Q: What are the target and the starting design?

A: The target is a bacterial VOC domain-containing protein: MTAKHAGQLLWTDLTVKNAEEVRAFYEAVIGWISQPVEMETRTDYMMVAAGERPTAPEGMDKIAAGICNAVAEIADLPPQWLNYWGVDDLDASRAACEAHGGRLLTGIKTHGNSRYCAIADPAGAVCGLFEQND

The binder is a nanobody, numbered sequentially along its chain: QVQLQESGGGLVQAGGSLRLSCAASGTISSDAIWGWYRQAPGKQREWVAGITSGGTAYYADFVKGRFTISRDNAKNTVFLQMNSLKPEDTAVYYCNRFSYRFGQNQGPWGKGTQVTVSS

Structure prediction before any mutation:
């Protein structure tokens, strides 16, 4: 079991409206295999390299990326791969982002007790910030 | 914080059945995958079964066909129906969950529930 830490890459995903089609696209292009995560209202996909085989629910450290149907969670952003970096205090990081020439692209979103958002750096590159709260 | 309470263990003869329950409290994300795990004395904890919020179930090879995991989303409870129990199933059984998104791992373990299968 690995605790999530500030400053580390926590997760990479792609959020799109047509995740089933896009999942198949990346299987063909990269050679990933997918494991569907069926939820009450949608199916997301855990993508792994060929030859890796996460044993659900174990093996999450083998996931290369998520392909998710949760388009409403990243409102108004175009489809794009996002890296999520851990932070200790999301409010402080958002303030630092603006103070140092960045832009806040979303409000604060929740995932369980944790919080996250998307930002752009001064060069316009987009990433996610994730504050893990147990 | 999520808190977990396992129950339903006990002493049973080989070939018998038990139904384990895991009640959870606290905020749980919709992408959480719940699992059952077990740990016998002197061995490492091992995964037994898992279930998604949409009801898709997965099983370790050693328990396939004998155990059934299920969940009741309204009661925030996960079950493990164990049939055809063998002495080698003797262990403390734990539930836990993880969210696959954002690389979140399992939270704190509960106390577990003892299952003892006599020959």
């Amino acid at each position: 079991m690995t605790a999530k830490h500030a400053g580390q890459l926590l997760w990479t995903d792609l959020t799109v409206k047509n995740a089933e089609e896009v999942r198949a696209f990346y299987e063909a292009v990269i050679g990933w295999i997918s494991q569907p995560v069926e939820m009450e209202t949608r199916t997301d996909y855990m993508m792994v390299a060929a030859g890796e085989r996460p044993t659900a629910p174990e093996g999450m450290d083998k996931i290369a990326a998520g392909i998710c149907n949760a388009v409403a969670e990243i409102a108004d952003l175009p489809p794009q791969w996002l890296n999520y970096w851990g932070v200790d205090d999301l409010d402080a990081s958002r303030a630092a982002c603006e103070a140092h020439g960045g832009r806040l692209l979303t409000g604060i979103k929740t995932h369980g007790n944790s919080r996250y958002c998307a930002i752009a750096d001064p060069a316009g590159a987009v990433c996610g910030l994730f504050e893990q709260n147990d | 914080q999520v808190q977990l309470q396992e129950s339903g263990g006990g002493l049973v003869q080989a070939g018998g059945s038990l139904r384990l329950s895991c009640a959870a409290s606290g905020t749980i994300s919709s992408d959480a995958i719940w699992g059952w795990y077990r740990q016998a004395p002197g061995k490492q904890r091992e995964w037994v079964a898992g279930i998604t919020s949409g009801g898709t179930a997965y099983y370790a090879d050693f328990v396939k066909g004998r155990f059934t995991i299920s969940r009741d989303n309204a009661k925030n409870t996960v079950f493990l129906q164990m049939n055809s129990l063998k002495p080698e199933d003797t262990a403390v059984y734990y539930c836990n969950r993880f969210s696959y998104r954002f690389g979140q791992n399992q939270g704190p373990w509960g106390k577990g529930t003892q299952v003892t299968v006599s020959s």

Every structure and outcome here is computed, not measured.

Q: How does the nanobody sit?

A: CDR3 lies against the target's strands around Trp11, CDR2 hydrogen-bonds along target Pro36 to Glu38, and CDR1 meets target Met39 and His111. Framework Tyr37 and Trp47 rest on the target's Thr55–Glu58 loop.

Q: Binder Asp31 touches target Met39 and His111, Ser53 grazes target Glu38–Glu40, and Phe102 nestles among target Trp11, Tyr84, His111, Tyr116 and Phe130. Does Asp31Thr + Ser53Leu + Phe102Met hurt or help binding?

A: It hurts predicted binding badly, leaving no reliable pose. Flexible methionine may suit that aromatic pocket less than a flat ring, though all three mutations are suspects.

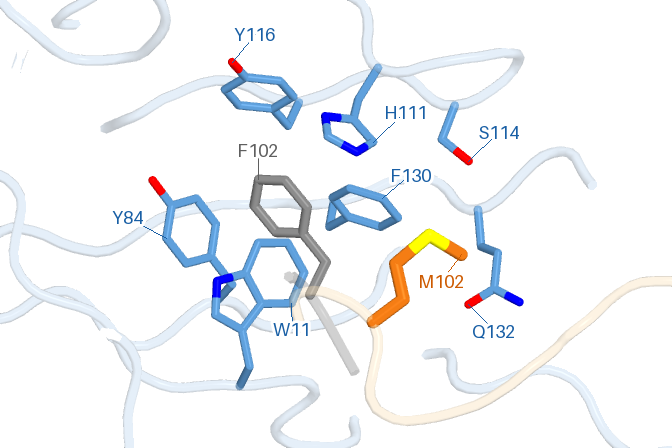
Phe102Met, old side chain gray and new orange, with target residues including Trp11, Tyr84 and Phe130 in blue. These views use one predicted model apiece and draw its polar contacts as dashes; the description keeps to bonds found in a majority of the models.

Q: Binder Ser30 brushes target Met39, Phe98 rests on target Pro57 and Met60, Tyr100 hydrogen-bonds to target Asp44, and Arg101 pairs with target Asp13. Does Ser30Gly + Phe98Ser + Tyr100Phe + Arg101Gln reduce affinity?

A: Yes, predicted affinity falls, and placement becomes uncertain. Losing a ring, a hydrogen-bonding hydroxyl and a salt bridge could each contribute.

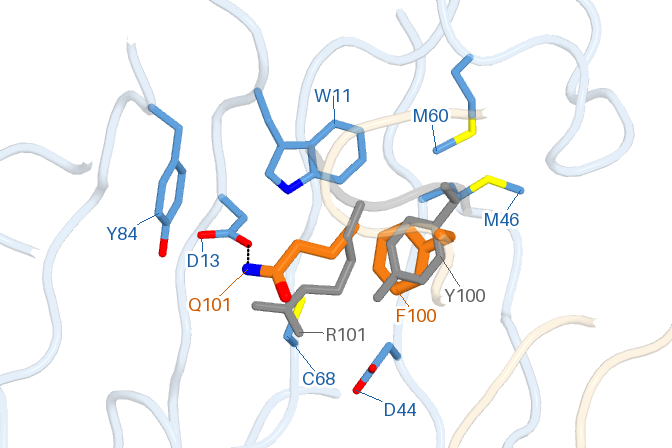
Tyr100Phe + Arg101Gln near target Trp11, Asp13 and Asp44.

Q: Binder Thr52 hydrogen-bonds to target Glu38's backbone, and Tyr100 also packs against target Trp11, Val37, Met39 and Met46. Tell me if Thr52Ala + Phe98Tyr + Tyr100Ser + Arg101Gly compromises binding.

A: Yes, severely in the prediction, with no dependable pose. Small residues at 100 and 101 probably hollow out the interface's center.

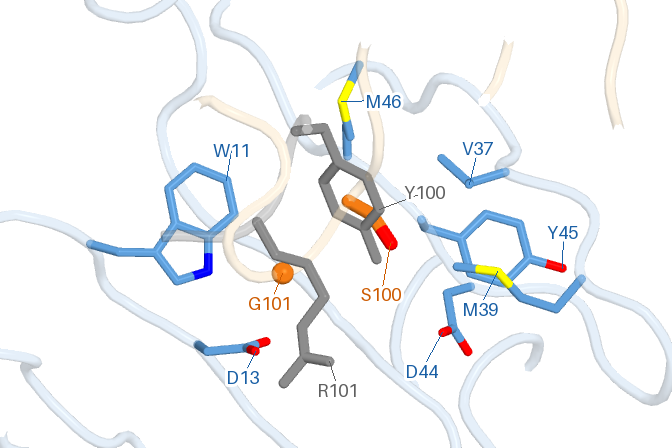
Tyr100Ser + Arg101Gly near target Trp11, Asp13 and Met46.

Q: Binder Tyr58 hydrogen-bonds to target Pro36's backbone, while Ile33 has no lasting contact. Should I expect Asp31Ile + Ile33Val + Tyr58Asp + Tyr100Asn to boost binding?

A: No, expect a steep decline and an unsettled pose. Small polar groups replace both rings, presumably covering the target's nonpolar surface poorly.

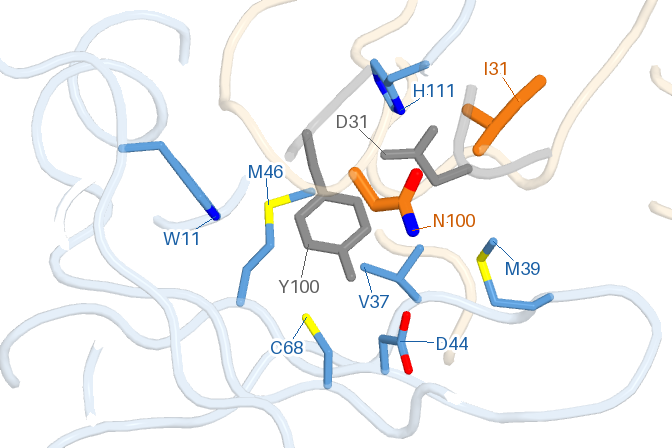
Tyr100Asn + Asp31Ile near target Trp11, Met39 and His111.

Q: Binder Gly103 only skims target Trp11, which Tyr100 packs against. Does Asp31Glu + Tyr100Gly + Arg101Gly + Gly103Ile hurt or help?

A: It hurts predicted binding greatly, and no clear pose emerges. The glycines remove packing and charge, and may loosen CDR3.

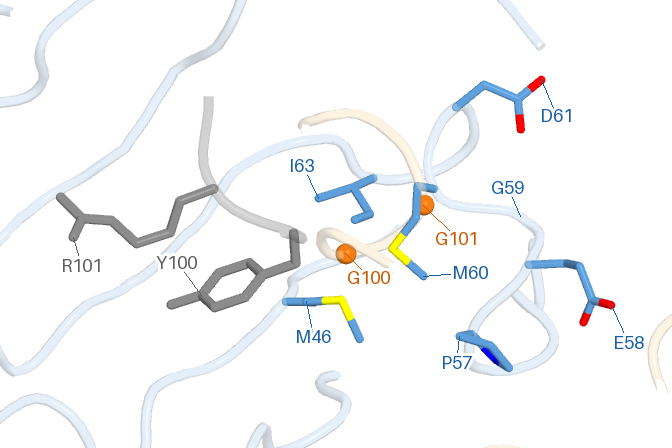
Tyr100Gly + Arg101Gly laid onto the earlier design's pose, near target Met46, Met60 and Ile63.

Q: Binder Gly54 bonds backbone to backbone with target Glu38, and Gly107 has no regular partner. Does Gly54Thr + Tyr58Leu + Arg101Tyr + Gly107Asn reduce affinity?

A: Yes, modelled affinity drops, without a trustworthy pose. Tyrosine cannot form a salt bridge with target Asp13, and threonine might strain the CDR2 turn.

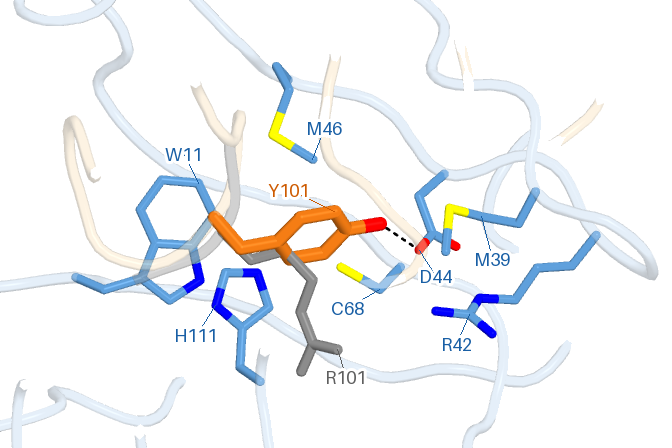
Arg101Tyr near target Trp11, Arg42 and Asp44.

Q: Binder Ser99 touches target His111; Ile28, Ile33 and Gln106 lack steady contacts. Tell me if Ile28Val + Ile33Met + Ser99Asp + Gln106Arg compromises binding.

A: Yes, predicted binding suffers and the pose is unresolved. Charge at 99 may be unwelcome, but the contacts cannot settle the cause.

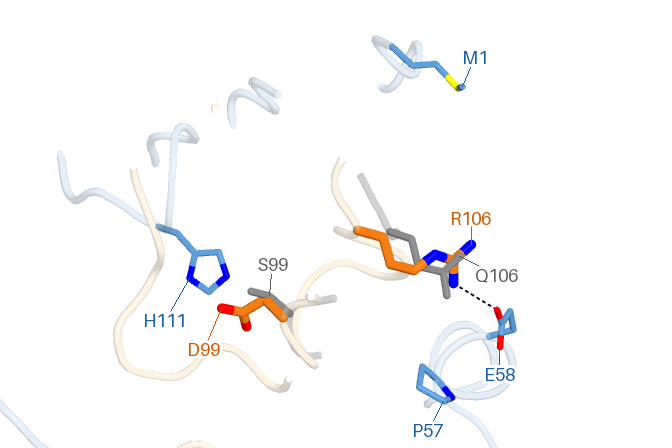
Gln106Arg + Ser99Asp near target Pro57, Glu58 and His111.

Q: Binder Asp31 and Ser99 both meet target His111, while Phe98 covers target Pro57 and Met60. Should I expect a boost from Asp31Glu + Phe98Tyr + Ser99Tyr?

A: Yes, a boost is predicted, and this becomes the current lead. Glu31 forms a salt bridge with target Arg42, Tyr98 hydrogen-bonds to target Thr55's backbone, and Tyr99 spreads over target His111 and Gly112. Together these plausibly outweigh binder Tyr58's lost hydrogen bond.

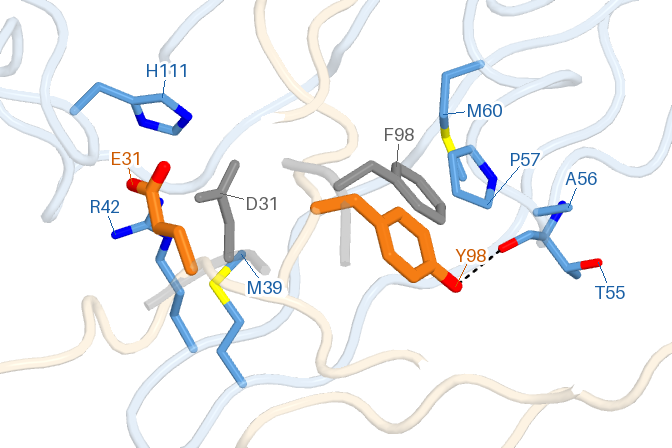
Asp31Glu + Phe98Tyr near target Arg42, Thr55 and Pro57.

Q: Binder Thr52 holds target Glu38's backbone, Tyr58 now rests on target Thr55, Tyr100 bonds to target Asp44, and Gln106 has no fixed partner. Does Thr52Ser + Tyr58Phe + Tyr100Trp + Gln106Asp hurt or help?

A: It helps predicted binding, and all four carry forward into the current lead. Ser52 keeps the backbone bond and Phe58 adds target Gln35. Trp100 gives up the Asp44 hydrogen bond and Met39 contact but reaches target Tyr45 and Gly66. The larger ring may fill this site better, though its share is not isolated.

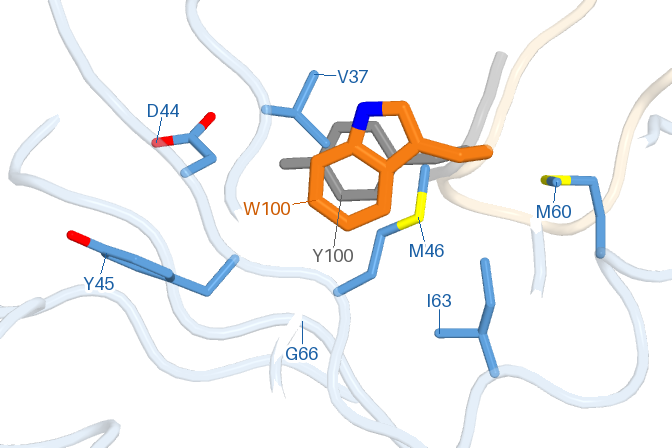
Tyr100Trp near target Asp44, Tyr45, Met46 and Gly66.

Q: Binder Ile33 grazes target Met46, Ser53 bonds to target Glu40's backbone, and Tyr99 covers target His111 and Gly112. Does Ile33Thr + Ser53His + Tyr99Arg reduce affinity?

A: Yes, computed affinity falls sharply. Arg99 keeps the same neighbors, but His53 merely packs on target Glu40, and the framework slips off target Pro57. Those losses may contribute, as may charge replacing a ring.

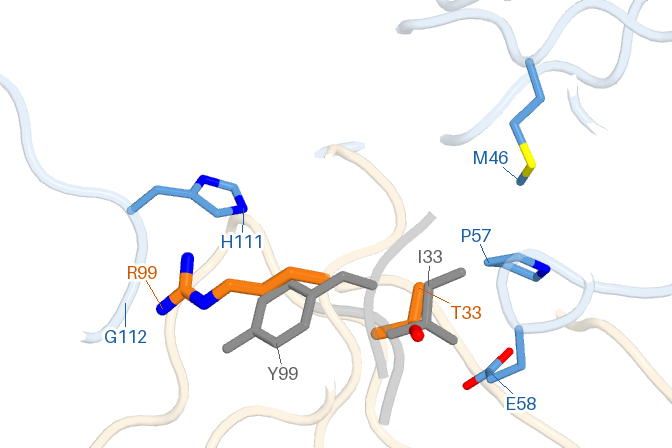
Tyr99Arg + Ile33Thr near target Pro57, His111 and Gly112.

Q: Binder Phe58 packs on target Gln35 and Thr55, Tyr59 brushes target Arg53, and Asp106 has no steady contact. Tell me if Ser53Ile + Phe58Trp + Tyr59Pro + Asp106Gly compromises binding.

A: Yes, predicted binding is weaker. Ile53 packs on target Met39 and Glu40 without serine's hydrogen bond, and Trp58 shifts to target Val37 and Met46. Proline may also distort the binder's strand.

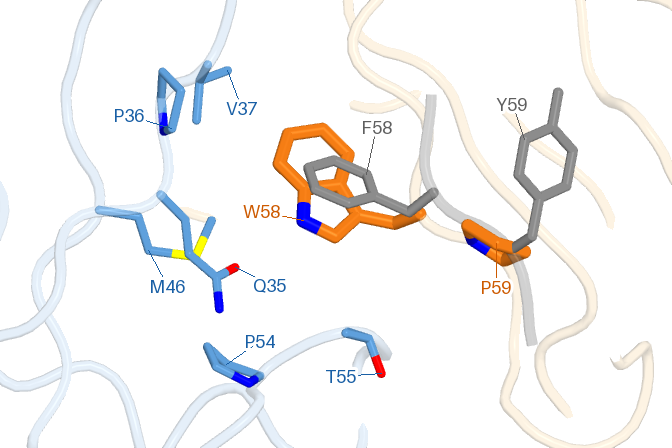
Phe58Trp + Tyr59Pro near target Val37, Met46 and Thr55.

Q: Binder Glu31 pairs with target Arg42, Tyr98 bonds to target Thr55, Tyr99 covers target His111, and Trp100 reaches target Ile63 and Gly66. Should I expect Glu31Asp + Tyr98Phe + Tyr99Ser + Trp100Tyr to boost binding?

A: No, expect a decline. Asp31 keeps the salt bridge and Tyr100 regains its Asp44 bond, but contacts with target Tyr45, Ile63, Gly66 and Gly112 vanish, as does Tyr98's hydrogen bond. Broad packing seems to matter here.

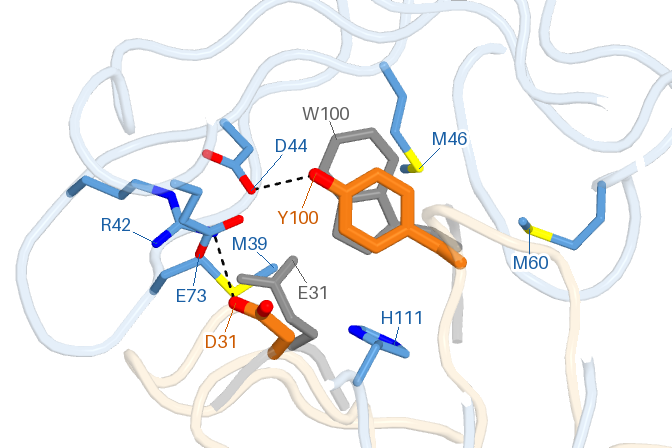
Trp100Tyr + Glu31Asp near target Arg42, Asp44 and Met46.

Q: Binder Thr56 bonds to target Glu38's backbone, Gln104 bonds to target Ser114, and Asn105 skims target Pro57. Does Glu31Asp + Thr56Ser + Gln104Ile + Asn105Val hurt or help?

A: It hurts predicted binding. Asp31 and Ser56 keep their bonds, while Ile104 and Val105 pack on target Phe130 and Pro57, respectively. Binder Phe58 and Tyr98 lose target Thr55, but the contacts give no clear explanation.

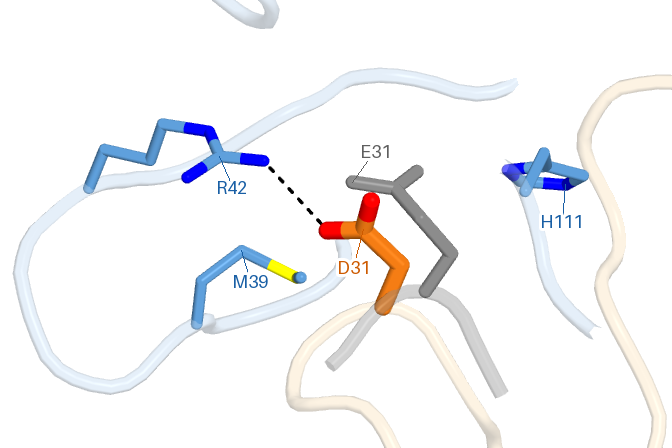
Glu31Asp near target Met39, Arg42 and His111.

Q: Binder Tyr99 lies on target His111 and Gly112 in the current lead. Does Glu31Asp + Tyr98Phe + Tyr99Asp + Trp100Tyr reduce affinity?

A: Yes, greatly in the prediction. Asp99 hydrogen-bonds to target His111, but binder Trp47 and Phe58 leave target Thr55. The otherwise identical Ser99 variant declines less, singling out aspartate as an extra cost, perhaps from placing charge against this surface.

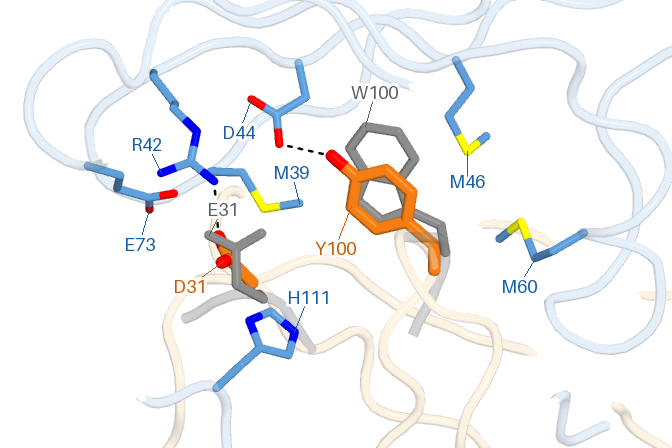
Trp100Tyr + Glu31Asp near target Arg42, Asp44 and Glu73.

Q: Binder Gly55 and Thr56 border target Glu38, Trp100 and Arg101 pack on target Trp11, and Arg101 pairs with target Asp13. Tell me if Gly55Leu + Thr56Ala + Trp100Arg + Arg101Ser compromises binding.

A: Yes, predicted binding falls drastically, with no credible pose. Arginine at 100 probably cannot replace either the ring or its neighbor's salt bridge.

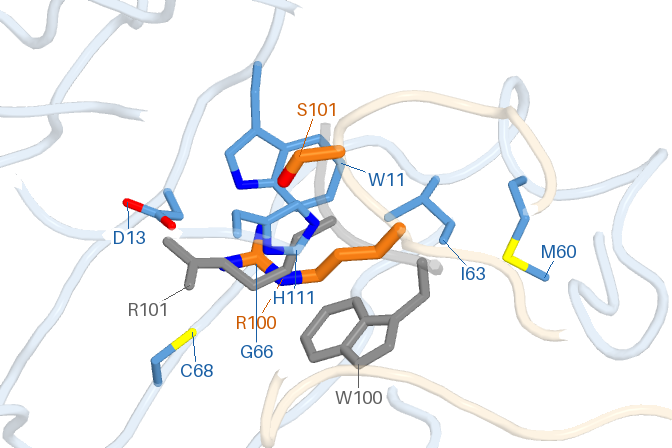
Trp100Arg + Arg101Ser laid onto the earlier design's pose, near target Trp11, Asp13 and Ile63.

Q: Binder Ser29 grazes target Gly112, Trp34 and Ala57 lack lasting contacts, and Gln104 bonds to target Ser114. Should I expect Ser29Asp + Trp34Met + Ala57Thr + Gln104Thr to boost binding?

A: Yes, a boost is likely, making this the current lead. Thr104 packs on target Phe130 and Gln132, and binder Asp106 now bonds to target Asn113's backbone, although Tyr98 loses its Thr55 bond. CDR3 may seat better; the other mutations could act indirectly.

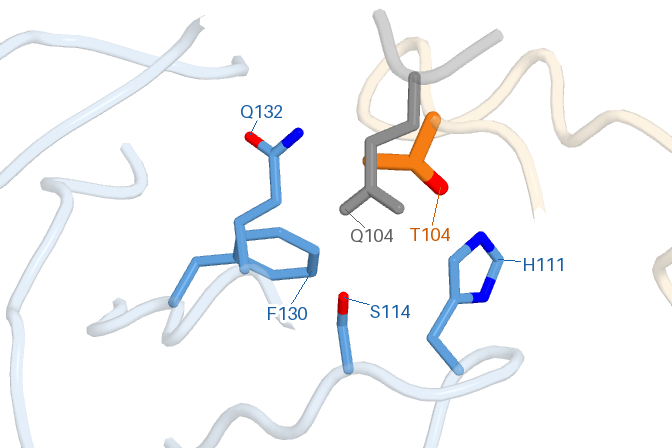
Gln104Thr near target Ser114, Phe130 and Gln132.

Q: Binder Asp29 and Ile33 only brush the target, while Arg101 engages target Trp11, Asp13 and His111. Does Asp29Thr + Ile33Val + Arg101Gly hurt or help?

A: It hurts predicted binding heavily, and the pose becomes unreliable. Arginine's loss is the likeliest cause, since the other positions contribute little contact.

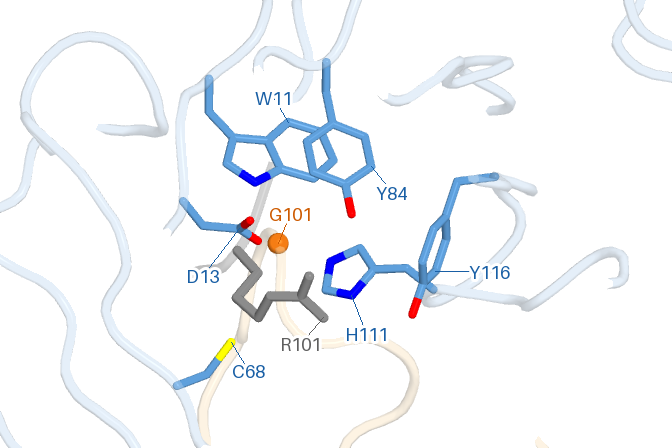
Arg101Gly near target Trp11, Asp13 and His111.

Q: Binder Glu31 and Arg101 pair with target Arg42 and Asp13, respectively, and Gly103 skims target Met60. Does Glu31His + Ile33Met + Arg101Trp + Gly103Met reduce affinity?

A: Yes, modelled affinity drops steeply. Trp101 packs on target Trp11 and His111, Met103 reaches the target's Pro57–Met60 loop, and His31 hydrogen-bonds to target Arg42. Both original salt bridges disappear, and the added bulk apparently cannot compensate.

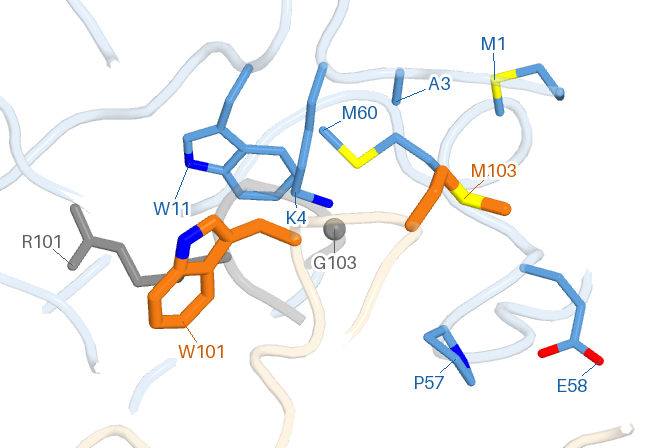
Arg101Trp + Gly103Met near target Trp11, Pro57 and Met60.

Q: Which design comes out best overall?

A: The lead that adds Ser29Asp + Trp34Met + Ala57Thr + Gln104Thr to both earlier sets of accepted mutations. It is predicted to bind far better than the start, with a confidently modelled interface: QVQLQESGGGLVQAGGSLRLSCAASGTIDSEAIMGWYRQAPGKQREWVAGISSGGTTFYADFVKGRFTISRDNAKNTVFLQMNSLKPEDTAVYYCNRYYWRFGTNDGPWGKGTQVTVSS

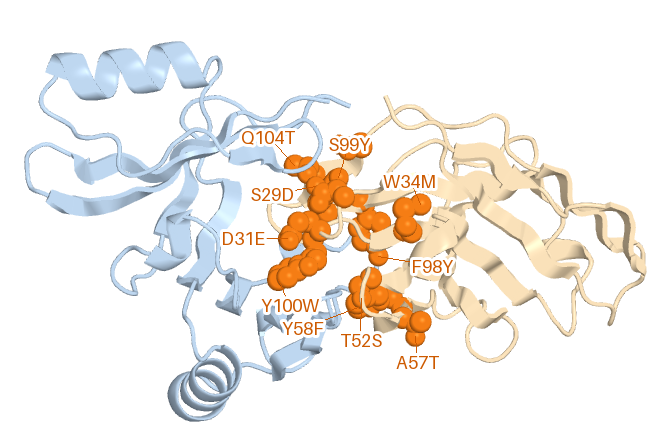
The final complex, target pale blue and binder pale orange, with side chains differing from the start as orange spheres.

Q: What does this target want from a binder?

A: The predictions favor an aromatic CDR3 around one positive charge: Tyr98 on target Pro57 and Met60, Tyr99 on target His111, Trp100 against target Trp11 and Met46, Arg101 paired with target Asp13, and Phe102 in the aromatic pocket. They also favor Glu31 facing target Arg42, compact Thr104 by target Phe130, and Phe58 and framework Trp47 on target Thr55. Small CDR2 residues at 52, 53, 54 and 56 suit hydrogen bonding to the backbone of target Glu38 and Glu40.

They disfavor replacing Arg101, shrinking position 100, charge at 99 and bulk at 53. Because mutations come in groups, most of these preferences remain inferences.